# Mutations in a minibinder against a Frankiaceae helix-turn-helix domain protein

Target, a helix-turn-helix domain protein from Frankiaceae: MAVSTAWLRAESRRLRALGWSYRRIALEWQRRYRLNARVAFRLAHGWTQEEAARRWNARWPGDDALKTGKSFSYWEVWPARGGRAPSTRTLHRLAELYLCRPGDLLDGDDFGRLDTGRDEAVRGHASARGHEAAPARSGRLIHAPREHRAGPATSGGDCDPCVGHPARRSSRHPV

Starting minibinder: MSRDDRLPYSILITYDLRTGEARYAILPDDPDEAAAASPAAARLLETRVYPDGLVEMTVRSVENLRQAIRLVRRLRRLR

Modelled complex:
Amino acid sequence: MAVSTAWLRAESRRLRALGWSYRRIALEWQRRYRLNARVAFRLAHGWTQEEAARRWNARWPGDDALKTGKSFSYWEVWPARGGRAPSTRTLHRLAELYLCRPGDLLDGDDFGRLDTGRDEAVRGHASARGHEAAPARSGRLIHAPREHRAGPATSGGDCDPCVGHPARRSSRHPV
Amino acid sequence: MSRDDRLPYSILITYDLRTGEARYAILPDDPDEAAAASPAAARLLETRVYPDGLVEMTVRSVENLRQAIRLVRRLRRLR
């Protein structure tokens, strides 16, 4: 079943009122809709990307640069193309905002990929498809699932209806 | 991508006391915080313990991705 992010935020608020933890809600959204953890936790709090950014800026007002909904979009698109990996500091702050652990915000594929070999290393083989020149080797490619398709193409991080269900009927949520 | 070669990295390690599972992630570090400590002293290790039996450790200020990968491989051997 396809649903909108607006519906998921509203449903998350309803589940919270029924006593569900943020983590339980986020895990359910990850399981049910295949959302990555950073999206699922934000939705479990009932926040748009813009709302999450406002809470970040309120929590850490001394930062040099304000975060925007686009900042959150970049972190949520990662590791897909056009995303941006959160720094360790960013990940810890997200965990603080979402009341979870930093590891909760990383999907399992982000862990361990380094040891499964160099499947992601093929990007360094530009010169010889199937040839494994030592270069590029390994090291860099682990970070680069190449999620770095910055910017413009990622404007749809939160904005578009998630998974495609038109949220035409707000009366549809269980309230 | 010369910037990626110069950006410091952090290694996030989670250890689940209930299962004994250790997991590792390599993430970009925050360059502003990475410069604060004594750079010659080695990488900072920060530890956080969560009530549900998860121990989280972070190795900061790893100079580049190649070194981060080498460090993760070495850490896995020690277990």

All structures and effects described here were predicted by computation, and none was checked by experiment.

## E56R and R76L

Predicted affinity decreased when E56R and R76L were introduced into the starting binder, which remained the template (the best design so far). E56, on strand 4, had hydrogen-bonded to target H92 and rested against P102, while R76, on helix 3, had formed a salt bridge with target D115. The mutant could not be placed reliably on the target. Reversing one charge and removing another may have disrupted both polar contacts.

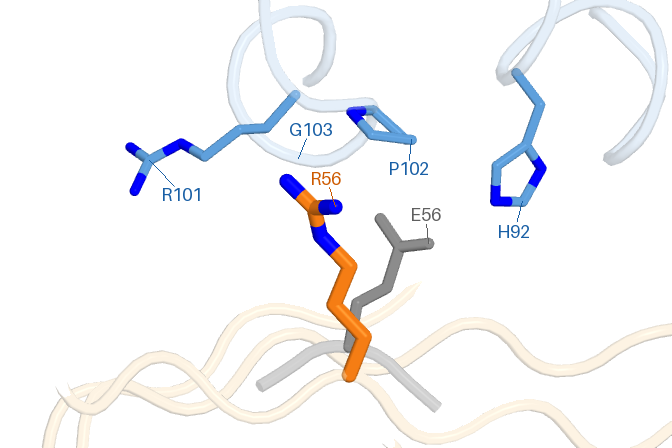
E56R laid onto the template's pose near target H92, R101, P102 and G103, with the old side chain gray, the new one orange and target residues blue. Each close-up shows one of several predicted models, with close polar atoms joined by dashes; only those that persist from model to model count as bonds in the text.

## S10Y and L27S

The S10Y/L27S mutant showed reduced predicted binding. In the template, S10 on strand 1 hydrogen-bonded to target T88, and L27 on strand 2 lay against target W78. No dependable binding mode emerged. Tyrosine may have been too bulky beside T88, or serine too small and polar to replace leucine.

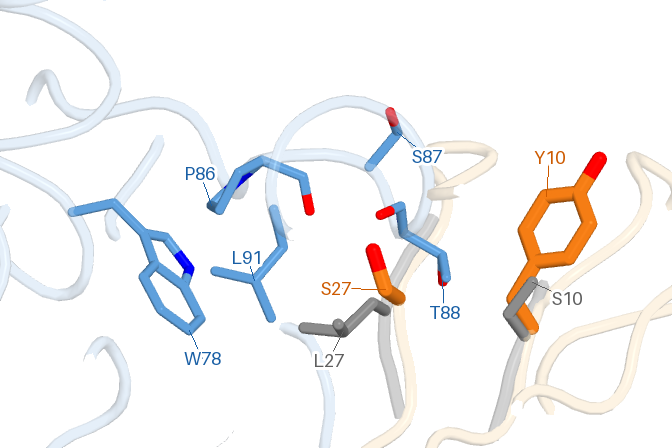
S10Y and L27S laid onto the template's pose near target W78, T88 and L91.

## L27I and R66K

With L27I and R66K, the modelled interface deteriorated, and the binder's position became uncertain. R66, on helix 3, had made no stable target contact. Suspicion therefore fell on the altered branching at position 27, beside target W78, although the paired mutations could not establish this.

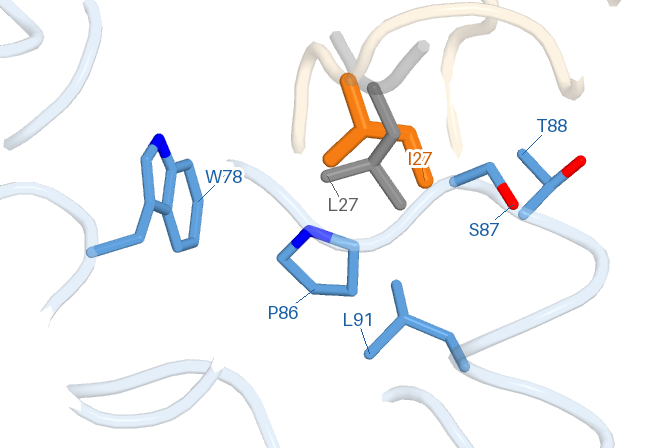
L27I beside target W78, T88 and L91.

## L27V

L27V alone decreased predicted affinity and left the complex poorly defined. Valine is hydrophobic but shorter than leucine and branched nearer the backbone, so it may have failed to reproduce the packing against target W78.

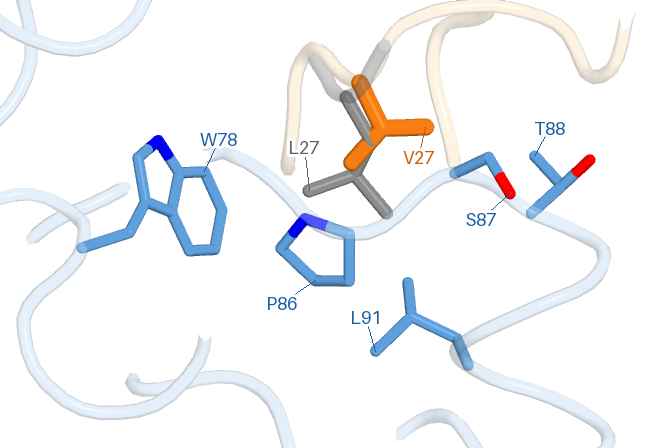
L27V with target W78, P86, T88 and L91.

## L27F

Predicted binding was also reduced by L27F, again without a reliable pose. Since neither a smaller nor a larger hydrophobic residue could substitute, the site beside target W78 appeared to depend on leucine's shape.

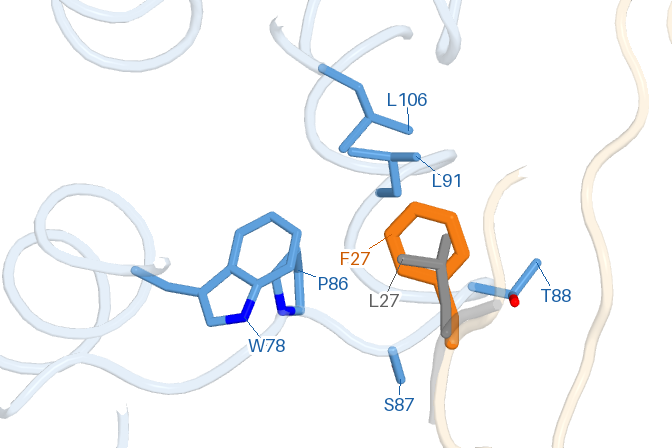
L27F laid onto the template's pose near target W78, L91 and L106.

## L27H and R48H

Combining L27H with R48H lowered predicted affinity, and no convincing complex was obtained. R48, on strand 3, had only grazed target H92. A polar ring at position 27 plausibly suited target W78 poorly, consistent with the other leucine replacements, but R48H may have contributed.

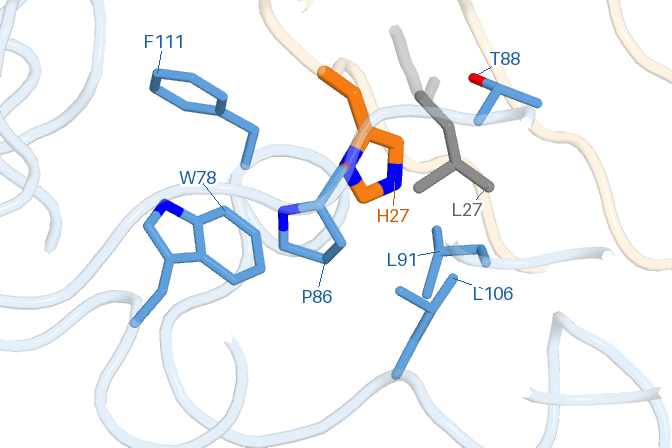
L27H near target W78, L91, L106 and F111.

## L65D

The modelled interface deteriorated with L65D, leaving the binder's placement unresolved. L65, on helix 3, had no persistent target contact, so the contacts did not explain the result. A charged residue here may have disturbed the binder's own packing.

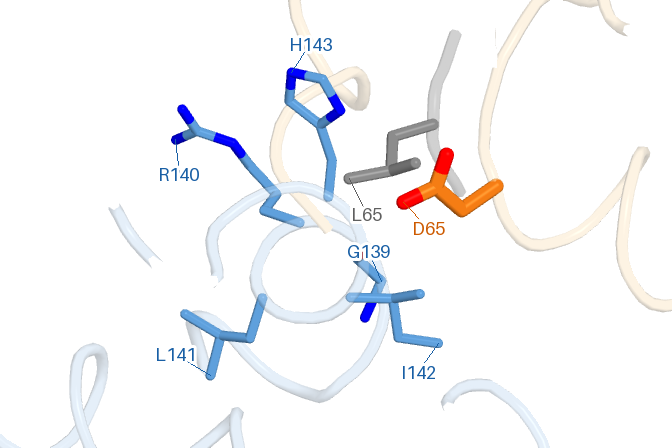
L65D laid onto the template's pose near target R140, L141 and I142.

## L54I

L54I increased predicted affinity, and this mutant became the template. On strand 4, isoleucine packed against target R101 as leucine had, but the binder shifted and its L27 gained contact with target T88. Isoleucine's β-branched side chain favors strands and may have encouraged this adjustment.

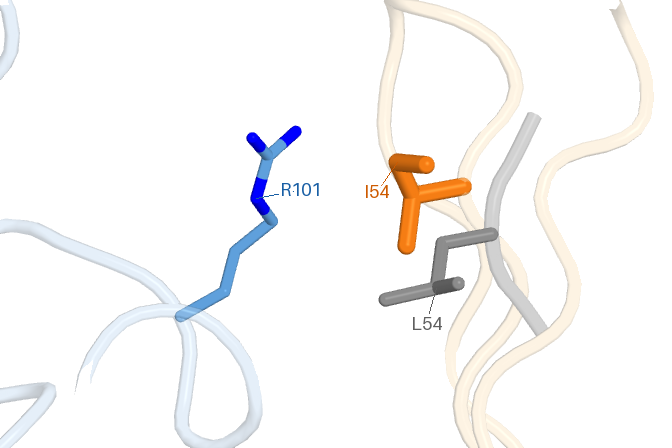
L54I beside target R101.

## L12A and R73Q

Predicted affinity fell sharply for L12A/R73Q. L12, on strand 1, had packed against target P102, whereas R73, on helix 3, had only brushed target L114 and G117. The mutant had no well-defined pose. Loss of hydrophobic bulk at position 12 was the likelier cause, though it was not isolated.

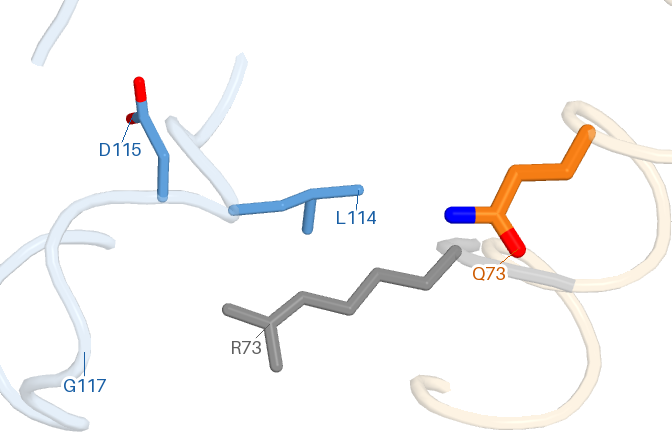
R73Q laid onto the template's pose near target L114, D115 and G117.

## T14V and A36S

Together, T14V and A36S improved predicted binding and were carried forward. Position 14, on strand 1, touched target G103 only lightly before and after, and position 36, on helix 1, remained without a stable contact. Binder D30 gained a salt bridge with target R89, while L27, I54 and I69 lost their packing against target T88, R101 and V122, respectively. Replacing threonine's hydroxyl with a methyl group may have suited the strand's surroundings, but neither mutation could be credited alone.

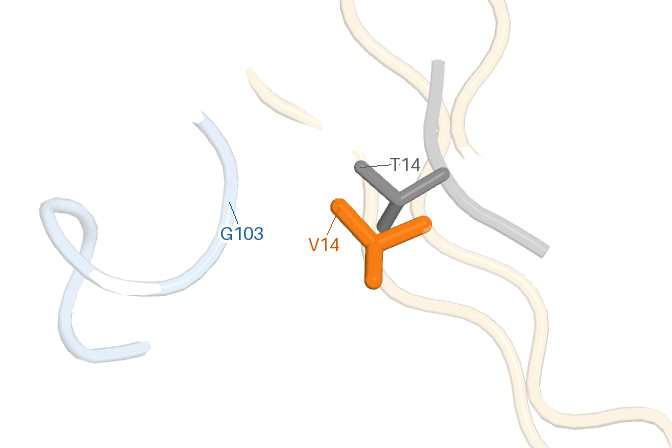
T14V beside target G103.

## Y50F

Y50F left predicted binding essentially unchanged and was not retained. Either ring packed against target R101 from strand 3, although the pose shifted and binder L65 lost contact with target V122. The tyrosine hydroxyl thus seemed dispensable.

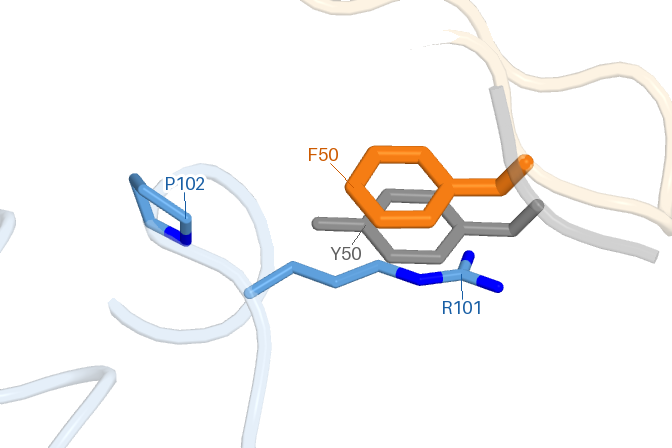
Y50F with target R101 and P102.

## L12I and E56N

Predicted binding was reduced in the L12I/E56N mutant. The binder moved, and position 12 exchanged its packing against target P102 and L106 for contact with T88. N56 kept glutamate's hydrogen bond to the target G103 backbone but no longer lay against P102. Both side chains had therefore left P102, which may have accounted for the decline.

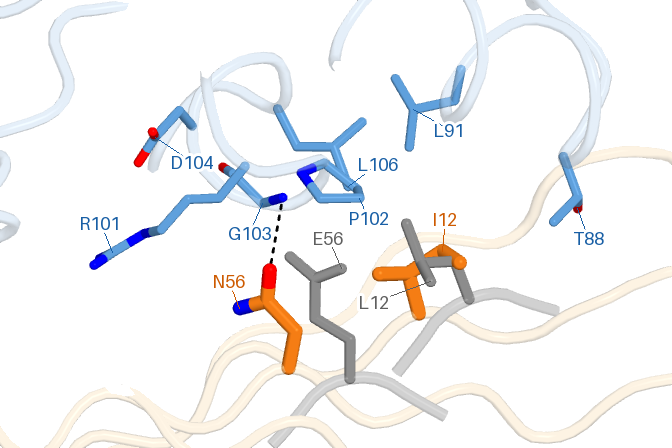
L12I and E56N near target T88, P102, G103 and L106.

## R23M and A25R

A large decrease in predicted affinity followed R23M and A25R, both on strand 2. R23 had hydrogen-bonded to the backbone of target L106, a residue that A25 just reached. The mutant could not be positioned with confidence. Methionine cannot donate that hydrogen bond, and arginine may have crowded the space occupied by alanine.

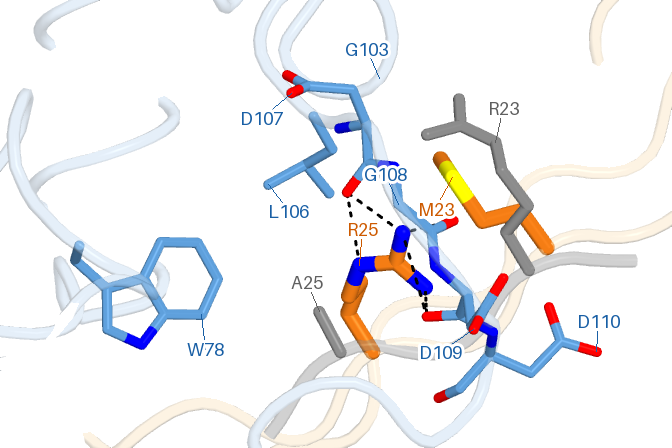
R23M and A25R near target W78, L106, D107 and D109.

## V62A and N64A

The modelled interface improved with V62A and N64A, giving a new template. Neither helix 3 position contacted the target consistently, before or after. However, the binder shifted so that its I13 and A22 packed against target L114, while its I26 left that residue. A22 also formed a backbone-to-backbone hydrogen bond with L114. Alanine favors helices, so the pair may have acted indirectly through the binder's fold.

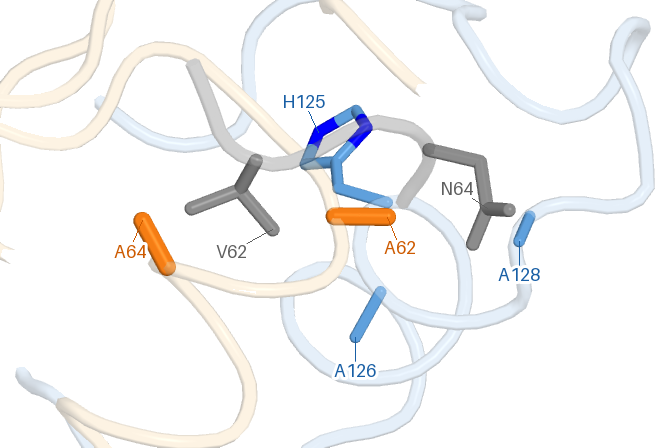
V62A and N64A near target H125, A126 and A128, with the unmutated binder laid onto the mutant's pose.

## Y50A

Predicted affinity held about level with Y50A, and the template was kept. Alanine still touched target R101, although the pose moved and binder Y24, I26 and T58 lost their contacts with target V122, H125 and H92, respectively. Together with Y50F, this suggested that position 50 needed neither the hydroxyl nor the ring.

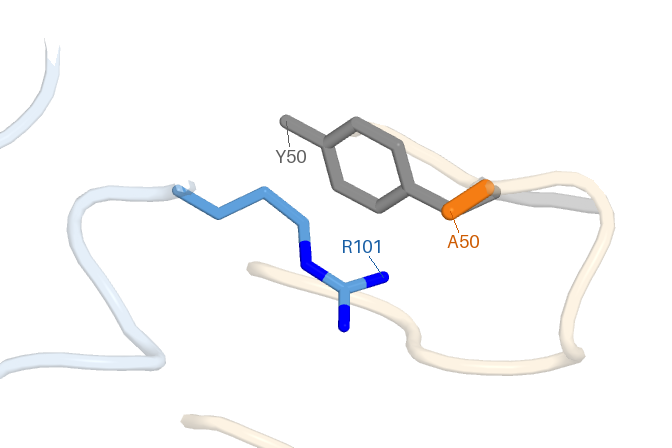
Y50A beside target R101, with the unmutated binder laid onto the mutant's pose.

## I26P and P28E

The modelled interface deteriorated markedly with I26P and P28E. I26, on strand 2, had packed against target H125 and L141, whereas proline only skimmed target W78 and A85. P28, in the following loop, had rested on target A85, P86, S87 and L141. In the shifted pose, glutamate kept A85 and formed a backbone hydrogen bond with P86.

Binder E56 regained target P102, but Y24, D30 and T58 lost contacts with target V122, R89 and H92. Y50A had tolerated the losses at V122 and H92, so those seemed insufficient as an explanation. Proline may have distorted the strand, and glutamate was probably a poor substitute on a largely nonpolar surface.

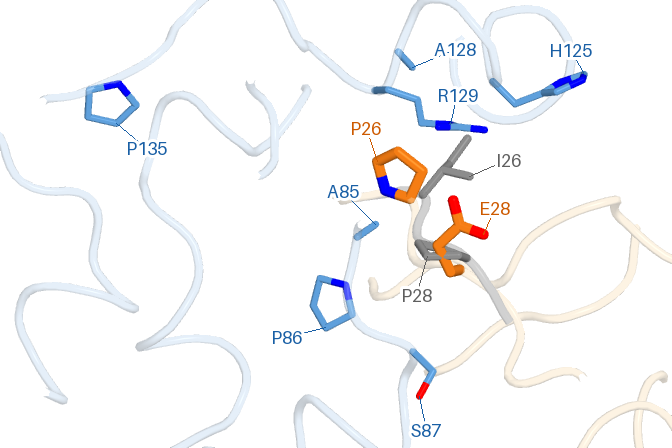
I26P and P28E near target A85, P86, S87 and H125.

## L12R

L12R greatly reduced predicted binding and yielded no credible pose. Leucine had packed against target P102, where a long, charged side chain was probably hard to accommodate. This single mutation supported the preference for leucine suggested by the mutants containing L12A and L12I.

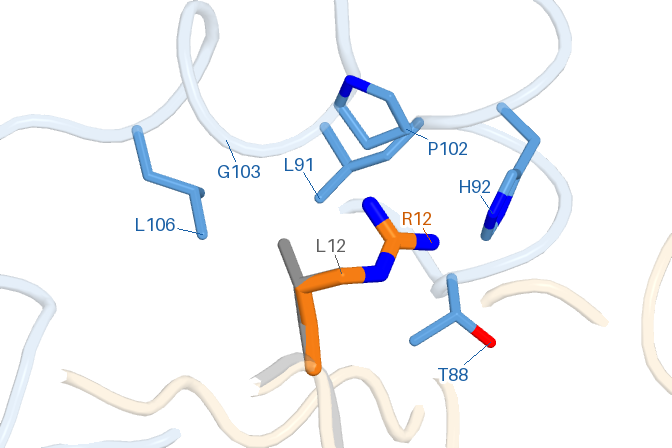
L12R laid onto the template's pose near target L91, P102 and L106.

## The best design and the target's preferences

The best design carried T14V, A36S, L54I, V62A and N64A. Its predicted binding was far better than that of the starting binder, and its interface was modelled with confidence.

Final sequence: MSRDDRLPYSILIVYDLRTGEARYAILPDDPDEAASASPAAARLLETRVYPDGIVEMTVRSAEALRQAIRLVRRLRRLR

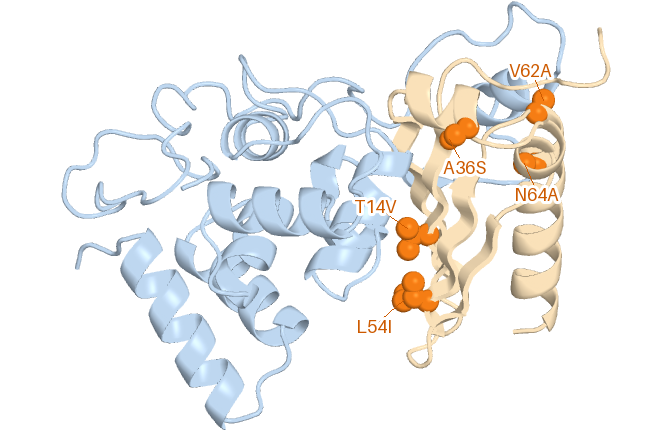
The final complex, with the target pale blue, the binder pale orange and side chains that differ from the start shown as orange spheres.

The predictions favored a hydrophobic center with closely fitting side chains: binder L12 against target P102, and L27, initially beside target W78, against T88 and L91. Single mutations supported leucine at both positions. Paired mutations suggested also keeping I26 and P28 against target L141 and its surroundings, and R23 and a small residue at position 25, both finally against target F111.

Beside this center, binder A22 and Y24 formed backbone hydrogen bonds with target L114 and G112, while I13 and V14 packed against target L114 and F111. Polar contacts completed the interface: binder S10 and T58 hydrogen-bonded to target T88 and H92, E56 and R76 to the target backbone at G103 and L114, and D30 and D52 formed salt bridges with target R89 and R101. Not all were tested, and none individually.

Against target R101, the predictions preferred isoleucine to leucine at binder position 54 but tolerated large or small residues at position 50. They also favored the alanine pair at 62 and 64, outside the direct interface. They argued against a positive charge at position 12, a negative one at 65, any tested replacement of L27 and, less certainly, arginine at 25 or 56, proline at 26 and glutamate at 28.